# Redesigning a nanobody against a muconolactone isomerase domain

The target is a muconolactone isomerase domain-containing protein from Chloroflexota.

Target sequence: MRMMLVIQFDPQHLEAMSALIPKEQEHIRELMSKGIVEAIYVSADRTVVWLIMKGESKEQLEQELSAFPLYPYMKTQFIPLV

Starting nanobody, numbered sequentially like the target: QVQLQESGGGLVQAGGSLRLSCAASGRTDSIDAMGWFRQAPGKEREFVATVSRDGILTVYADFVKGRFTLSRDNAKNMVYLQMNSLKPEDTAVYYCGAANFLLDFIFGNDADYWGQGTQVTVSS

The predicted pose of the binder on its target:
Amino acid sequence: MRMMLVIQFDPQHLEAMSALIPKEQEHIRELMSKGIVEAIYVSADRTVVWLIMKGESKEQLEQELSAFPLYPYMKTQFIPLV
Amino acid sequence: QVQLQESGGGLVQAGGSLRLSCAASGRTDSIDAMGWFRQAPGKEREFVATVSRDGILTVYADFVKGRFTLSRDNAKNMVYLQMNSLKPEDTAVYYCGAANFLLDFIFGNDADYWGQGTQVTVSS
Repeated sequence: MRMMLVIQFDPQHLEAMSALIPKEQEHIRELMSKGIVEAIYVSADRTVVWLIMKGESKEQLEQELSAFPLYPYMKTQFIPLV
Repeated sequence: QVQLQESGGGLVQAGGSLRLSCAASGRTDSIDAMGWFRQAPGKEREFVATVSRDGILTVYADFVKGRFTLSRDNAKNMVYLQMNSLKPEDTAVYYCGAANFLLDFIFGNDADYWGQGTQVTVSS
């Protein structure tokens, strides 16, 4: 199944998030290598991030989301895709 | 330090194509991300696309909608932006940027290095 993950961050936490960027990038790279994340899009003003995710179930994808280093700073929504 | 030099801008009619190039030189060992931003008159600089050194992380702005393709030649320290189906709204100065991490482009840390920009003008 495929889902779109919509992510927004609170800009007041950008400094704290900056320390986690290396680990976050490594995690995303791993998920893309496994085919769990198929694509990444960003709004032109960089306030919204979209991930196209593929997995066996919504529950699996929610578990993958919770493992992102930046997860505590994310506001997220899953949208089903075909 | 790192120097970035853009080329390939110009004037093109709507529906046309251009290919932008960016050459990186200097101390490039720590640079993982190269990419493109653009700025139209009176507007803030906008993210266009970025790619990691290994090519696994490639991120496009939503407005691109498949019209632009970013590619990277690590042997030449080059990044290319192929722009197809150009619209008047794509008129802007296009800047090459480079950063230690790709996510620095995304989370409010701008690129660590910028080129001088190349003008793209799309006439109707």

All structures and binding effects here are computed predictions, not laboratory measurements.

## Round 1: Phe107 to Gly

If I change the binder's Phe107 to Gly, does predicted binding go down?

Prediction: Yes, it drops sharply.

Phe107, in CDR3, rests its ring against a hydrophobic cluster formed by the target's Phe9, Met17, Ile21 and Leu70. Glycine has no side chain to cover that surface and makes a loop more flexible. Either effect could explain why the variant has no reliable binding pose. The starting design remains the running best.

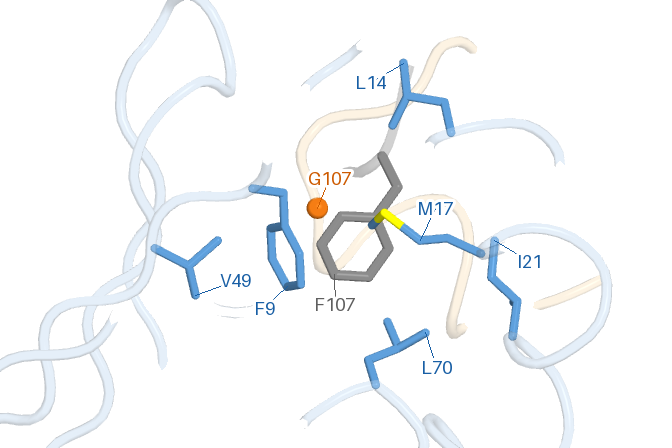
Phe107 to Gly, overlaid on the earlier pose near the target's Phe9, Met17, Ile21 and Leu70, with the old side chain gray, the new residue orange and the target blue. Here and below, any dashes link polar atoms that lie close in one sampled model; the description keeps to bonds found in a majority of the models.

## Round 2: Leu57 to Tyr

Is changing the binder's Leu57 to Tyr predicted to hurt or help binding?

Prediction: It hurts, badly.

Leu57, in CDR2, nestles against Gln25, Ile28, Arg29 and Met32 on a target helix. With tyrosine there, the binder cannot be placed with confidence. A long, rigid ring is plausibly too much for a space that accommodates leucine.

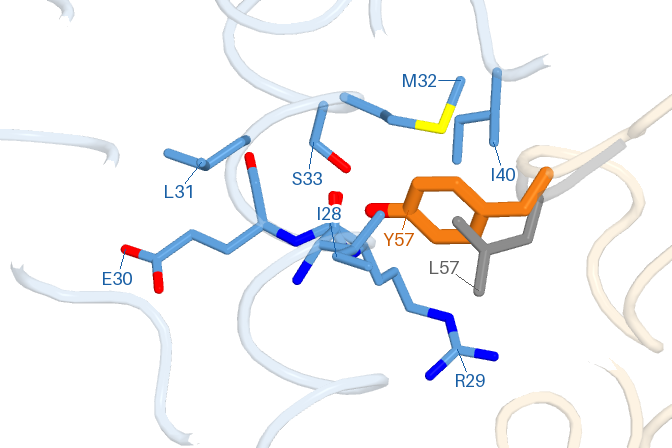
Leu57 to Tyr, overlaid on the earlier pose beside the target's Ile28, Arg29 and Met32.

## Round 3: Phe101 to Met

How does changing the binder's Phe101 to Met alter the modelled interaction?

Prediction: The interaction is enhanced.

Both side chains lie against the target's Ile21, Pro22 and Gln25, while the binder's Leu103 loses its contact with the target's Ile28. These contacts do not explain the gain, though flexible methionine may follow the helix surface more comfortably than a flat ring. Met101, in CDR3, joins the running best.

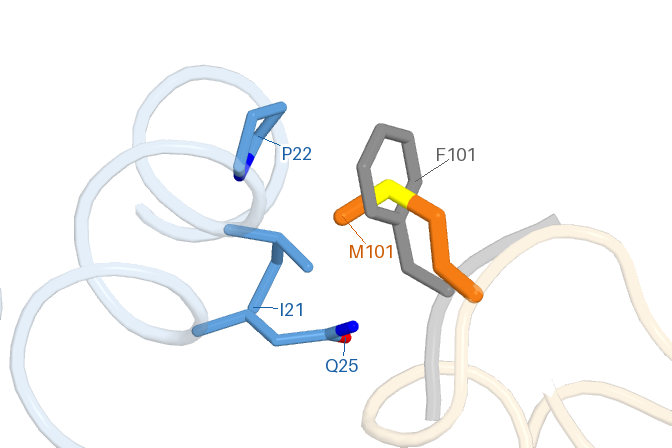
Phe101 to Met, with the target's Ile21, Pro22 and Gln25.

## Round 4: Leu57 to Ile

Relative to the running best, would changing the binder's Leu57 to Ile be expected to raise or lower binding?

Prediction: Raise it, most likely.

Isoleucine keeps leucine's target partners, Gln25, Ile28, Arg29 and Met32, and the binder's Leu103 regains its contact with Ile28. The side chains are equal in size, but isoleucine branches closer to the backbone, which may fit this helix better. Ile57 is carried forward alongside Met101.

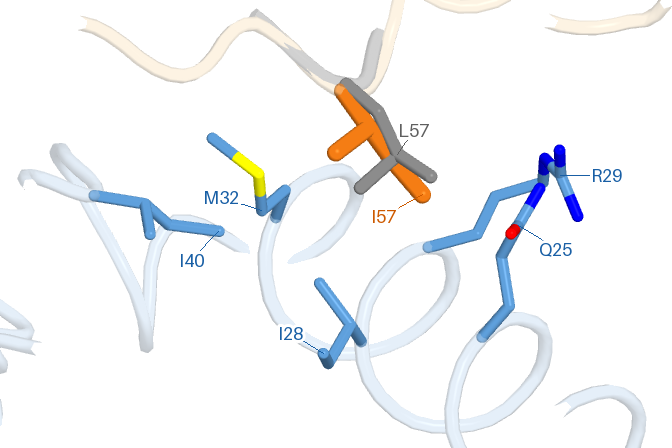
Leu57 to Ile, among the target's Gln25, Ile28, Arg29, Met32 and Ile40.

## Round 5: Thr58 to Phe

Does computed binding fall if I change the binder's Thr58 to Phe?

Prediction: No, it goes up.

Thr58, in CDR2, only grazes the target's Met32 and Ile40. Phenylalanine makes substantial contact with Met32. Aromatic rings pair well with methionine's polarizable sulfur, and burying more nonpolar surface probably helps too. The running best now carries Met101, Ile57 and Phe58.

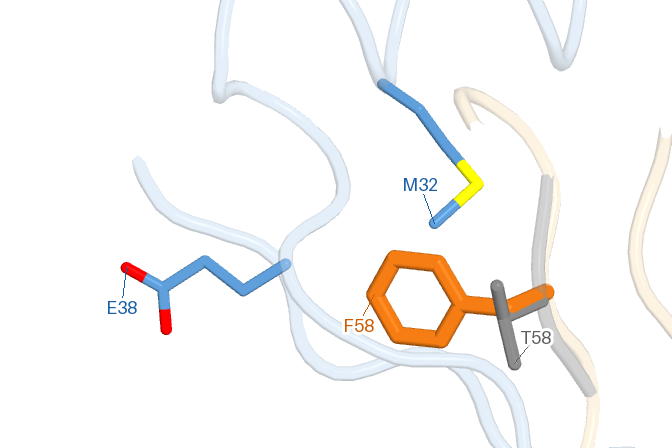
Thr58 to Phe, with the target's Met32 and Glu38.

## Round 6: Leu102 to Phe

Does changing the binder's Leu102 to Phe hurt or help predicted binding?

Prediction: It hurts a great deal.

Leu102, in CDR3, hydrogen-bonds to the target's Gln25 through its backbone. Phenylalanine keeps that bond and adds packing against Gln25, so the contacts alone do not account for the loss. Perhaps the ring distorts the loop. The substitution is discarded.

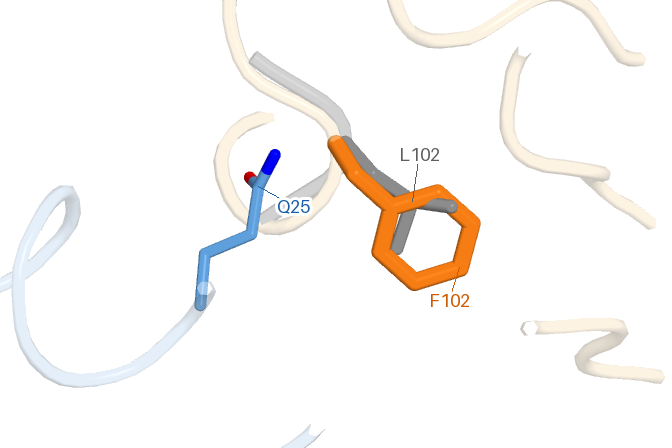
Leu102 to Phe, next to the target's Gln25.

## Round 7: Ile57 to Phe

What does changing the binder's Ile57 to Phe do to the computed interaction?

Prediction: The interaction is greatly diminished.

Phenylalanine still touches the target's Gln25, Ile28, Arg29 and Met32, and also reaches Ile40. Touching more of the target need not mean fitting it better. Since tyrosine also fares poorly here, aromatic bulk or shape is the likely problem, even without a hydroxyl. Ile57 stays.

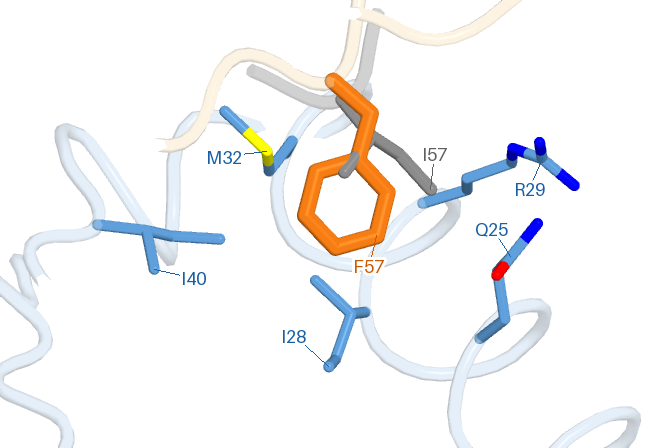
Ile57 to Phe, among the target's Gln25, Ile28, Arg29, Met32 and Ile40.

## Round 8: Leu102 to Ser

Would changing the binder's Leu102 to Ser be expected to raise or lower binding against the running best?

Prediction: Lower it, most likely, and by a lot.

Serine could in principle make the same backbone hydrogen bond to the target's Gln25, yet no dependable pose emerges. With both a larger aromatic and a smaller polar residue doing poorly, leucine's side chain seems to matter indirectly, perhaps by holding CDR3 in shape.

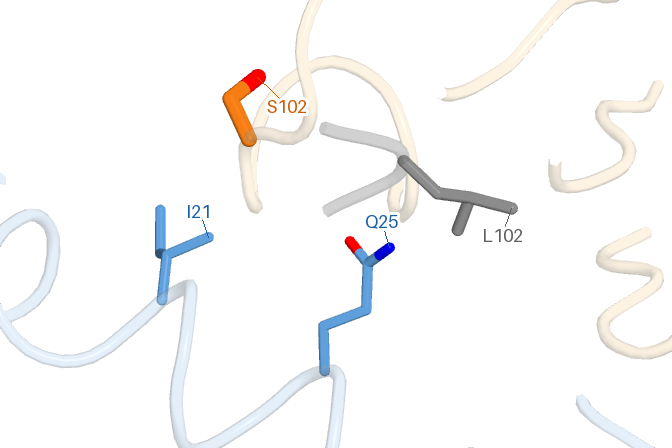
Leu102 to Ser, overlaid on the earlier pose near the target's Ile21 and Gln25.

## Round 9: Leu103 to Ala

If I change the binder's Leu103 to Ala, does modelled binding go down?

Prediction: Yes, it drops steeply.

Leu103, in CDR3, sits against the target's Ile21, Glu24, Gln25 and Ile28, and its backbone hydrogen-bonds to Gln25. Alanine's methyl group is probably too short to fill that stretch of helix surface, and the variant's placement becomes uncertain. Leucine is retained.

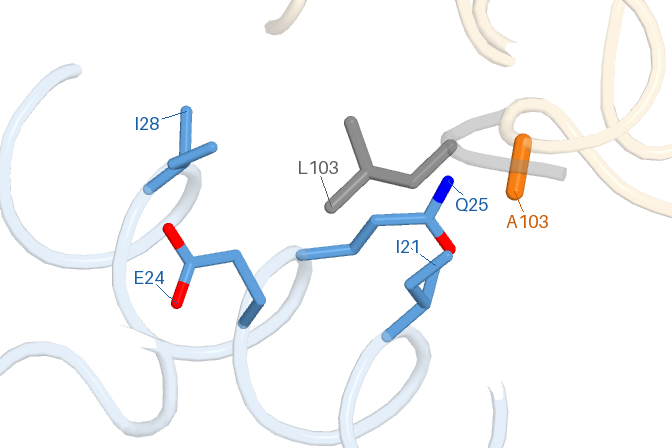
Leu103 to Ala, with the target's Ile21, Glu24, Gln25 and Ile28.

## Round 10: Ile57 to Leu

Is returning the binder's Ile57 to Leu predicted to hurt or help binding?

Prediction: It hurts.

Leucine meets the same target residues, Gln25, Ile28, Arg29 and Met32, and the binder's Asp110 even gains a salt bridge with the target's Arg46. The contacts therefore do not explain the decline. It does agree with Round 4: isoleucine comes out ahead with or without Phe58, suggesting a preference for its shape. Ile57 is kept.

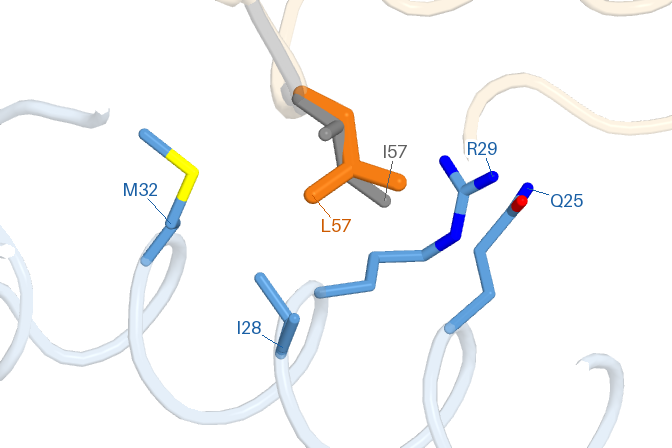
Ile57 to Leu, with the target's Gln25, Ile28, Arg29 and Met32.

## Round 11: Leu103 to Thr

How does changing the binder's Leu103 to Thr affect the predicted interaction?

Prediction: The interaction is severely diminished.

Threonine is larger than alanine, but it is shorter than leucine and brings a hydroxyl toward the target's Ile21 and Ile28. Again, no trustworthy pose results. Both substitutions suggest that this position needs leucine's nonpolar reach.

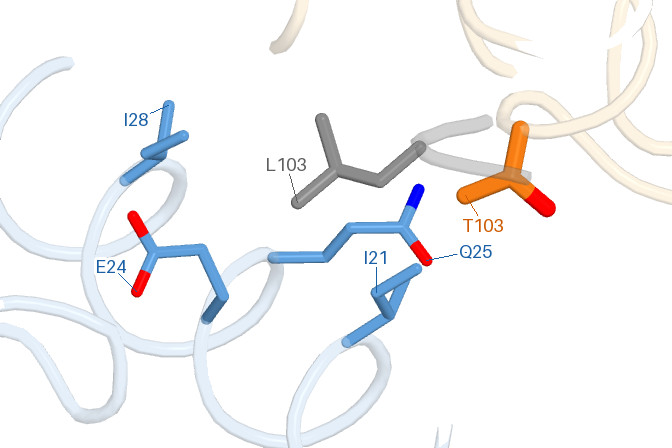
Leu103 to Thr, with the target's Ile21, Glu24, Gln25 and Ile28.

## Round 12: Asn109 to Asp

Compared with the running best, should we expect changing the binder's Asn109 to Asp to raise or lower binding?

Prediction: Neither; it would likely leave binding about the same.

Asn109, in CDR3, hydrogen-bonds to and leans against Arg46 in a target loop. Aspartate might seem a natural partner for arginine, but it only brushes Arg46 and forms no salt bridge. Either the original contact contributes little, or longer-range charge attraction offsets its loss. Asn109 stays.

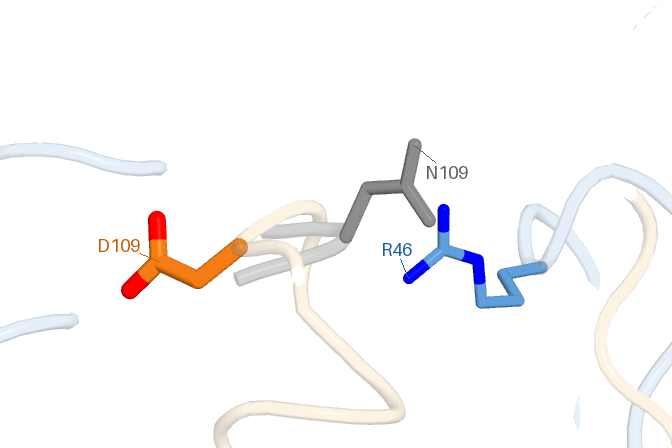
Asn109 to Asp, beside the target's Arg46.

## Round 13: Asp32 to Phe

Does predicted binding fall if I change the binder's Asp32 to Phe?

Prediction: Yes, it drops heavily.

Asp32, in CDR1, hydrogen-bonds to the target's Gln25 and forms a salt bridge with Arg29. Phenylalanine can do neither, and it adds bulk among polar groups. Both changes may contribute to the lack of a credible pose. Aspartate is retained.

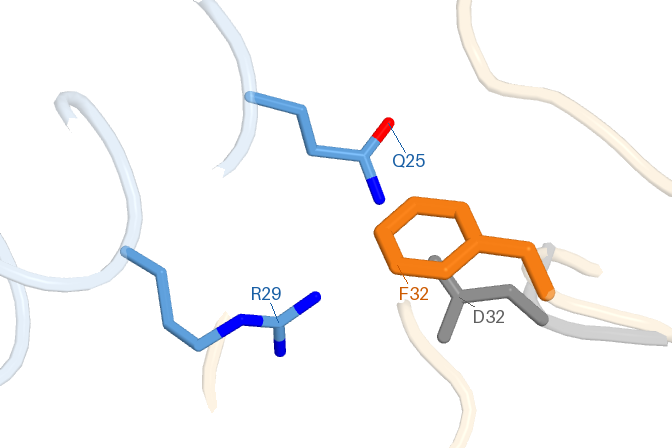
Asp32 to Phe, overlaid on the earlier pose near the target's Gln25 and Arg29.

## Round 14: Phe107 to Thr

Does changing the binder's Phe107 to Thr hurt or help computed binding?

Prediction: It hurts, by a wide margin.

Like glycine, threonine leaves the binding pose unresolved. Because threonine restricts the backbone, added flexibility cannot explain both results. More likely, the target's Phe9, Met17, Ile21 and Leu70 need a large hydrophobic partner, so Phe107 remains.

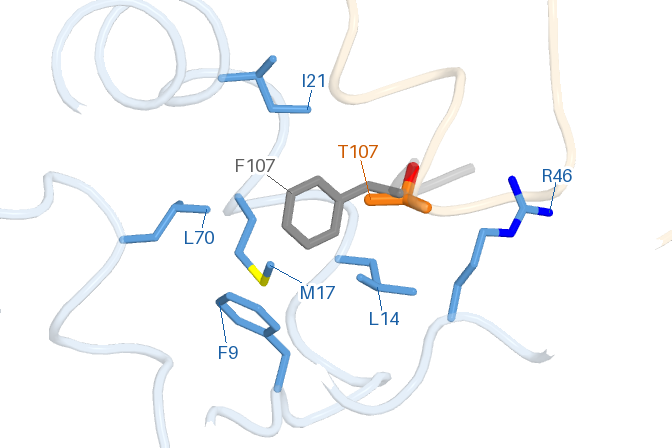
Phe107 to Thr, overlaid on the earlier pose near the target's Phe9, Met17, Ile21 and Leu70.

## Round 15: Asp54 to Gly

How does changing the binder's Asp54 to Gly alter the modelled interaction?

Prediction: The interaction is strongly diminished.

Asp54, in CDR2, forms a salt bridge with the target's Arg29. Glycine removes the charge and may loosen the loop, and the complex is no longer predicted with confidence. Asp32 alone is apparently not enough to secure Arg29. Asp54 stays.

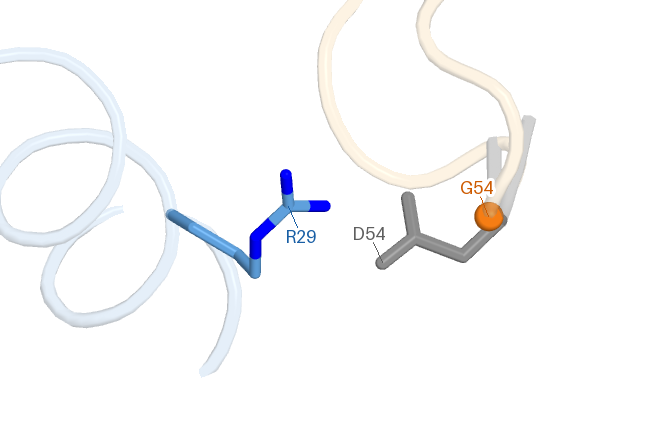
Asp54 to Gly, overlaid on the earlier pose beside the target's Arg29.

## Round 16: Ile57 to Asn

Relative to the running best, would changing the binder's Ile57 to Asn be expected to raise or lower binding?

Prediction: Lower it, most likely, and substantially.

Asparagine is roughly similar in size but polar, and it yields no well-defined pose. Burying an amide against the target's Ile28 and Met32 is probably costly. Taken together, the substitutions here point to a site that selects for both nonpolar character and compact shape. Ile57 is kept.

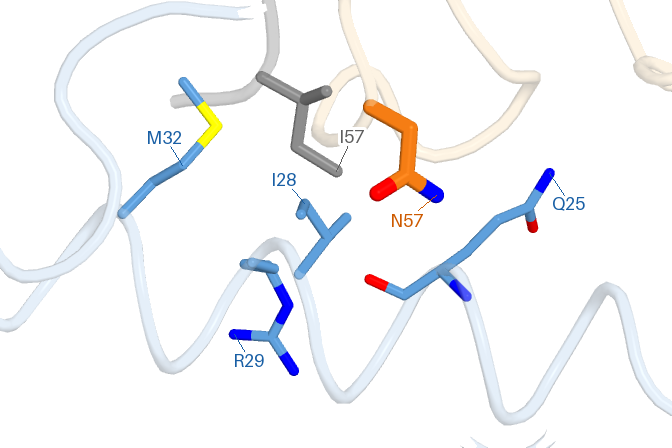
Ile57 to Asn, with the target's Gln25, Ile28, Arg29 and Met32.

## The final design

The overall best is the Round 5 design, combining Phe101 to Met, Leu57 to Ile and Thr58 to Phe. It is predicted to bind far better than the starting nanobody, and its interface is modelled with confidence.

Final sequence: QVQLQESGGGLVQAGGSLRLSCAASGRTDSIDAMGWFRQAPGKEREFVATVSRDGIIFVYADFVKGRFTLSRDNAKNMVYLQMNSLKPEDTAVYYCGAANMLLDFIFGNDADYWGQGTQVTVSS

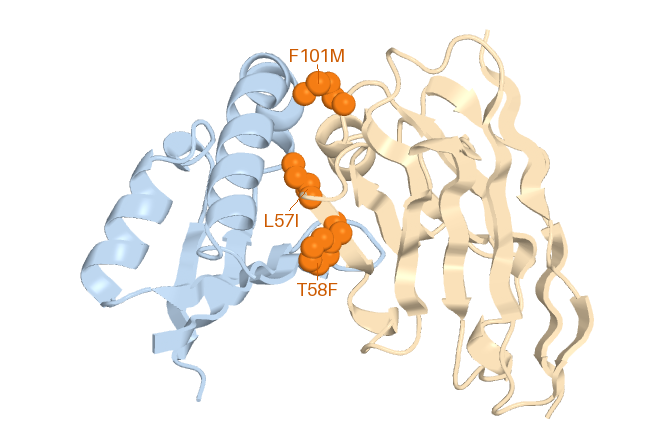
The whole final complex, with the target pale blue, the binder pale orange and the side chains that differ from the start as orange spheres.

## What this target wants from a binder

The predictions favor well-fitted nonpolar side chains along the target's helical face from Ile21 to Met32. On the binder, that means isoleucine at 57, leucine at 103, flexible methionine at 101 and phenylalanine at 58, against the target's Met32. They also favor a large hydrophobic residue, phenylalanine, at binder position 107 to cover the target's Phe9, Met17, Ile21 and Leu70.

The favored polar anchors are the binder's Asp32 and Asp54, both paired with the target's Arg29. The target's Gln25 hydrogen-bonds to Asp32 and to the backbone of the binder's Leu102 and Leu103. In the model, the binder's framework Tyr60 and Asp62 also make backbone hydrogen bonds with the target strand around Val42, though no round tests them. Binder position 109 accepts asparagine or aspartate about equally.

The predictions argue against aromatic rings or a polar amide at binder position 57, replacing Leu102 with a ring or a small polar residue, shrinking Leu103 or Phe107, and removing either aspartate that meets the target's Arg29.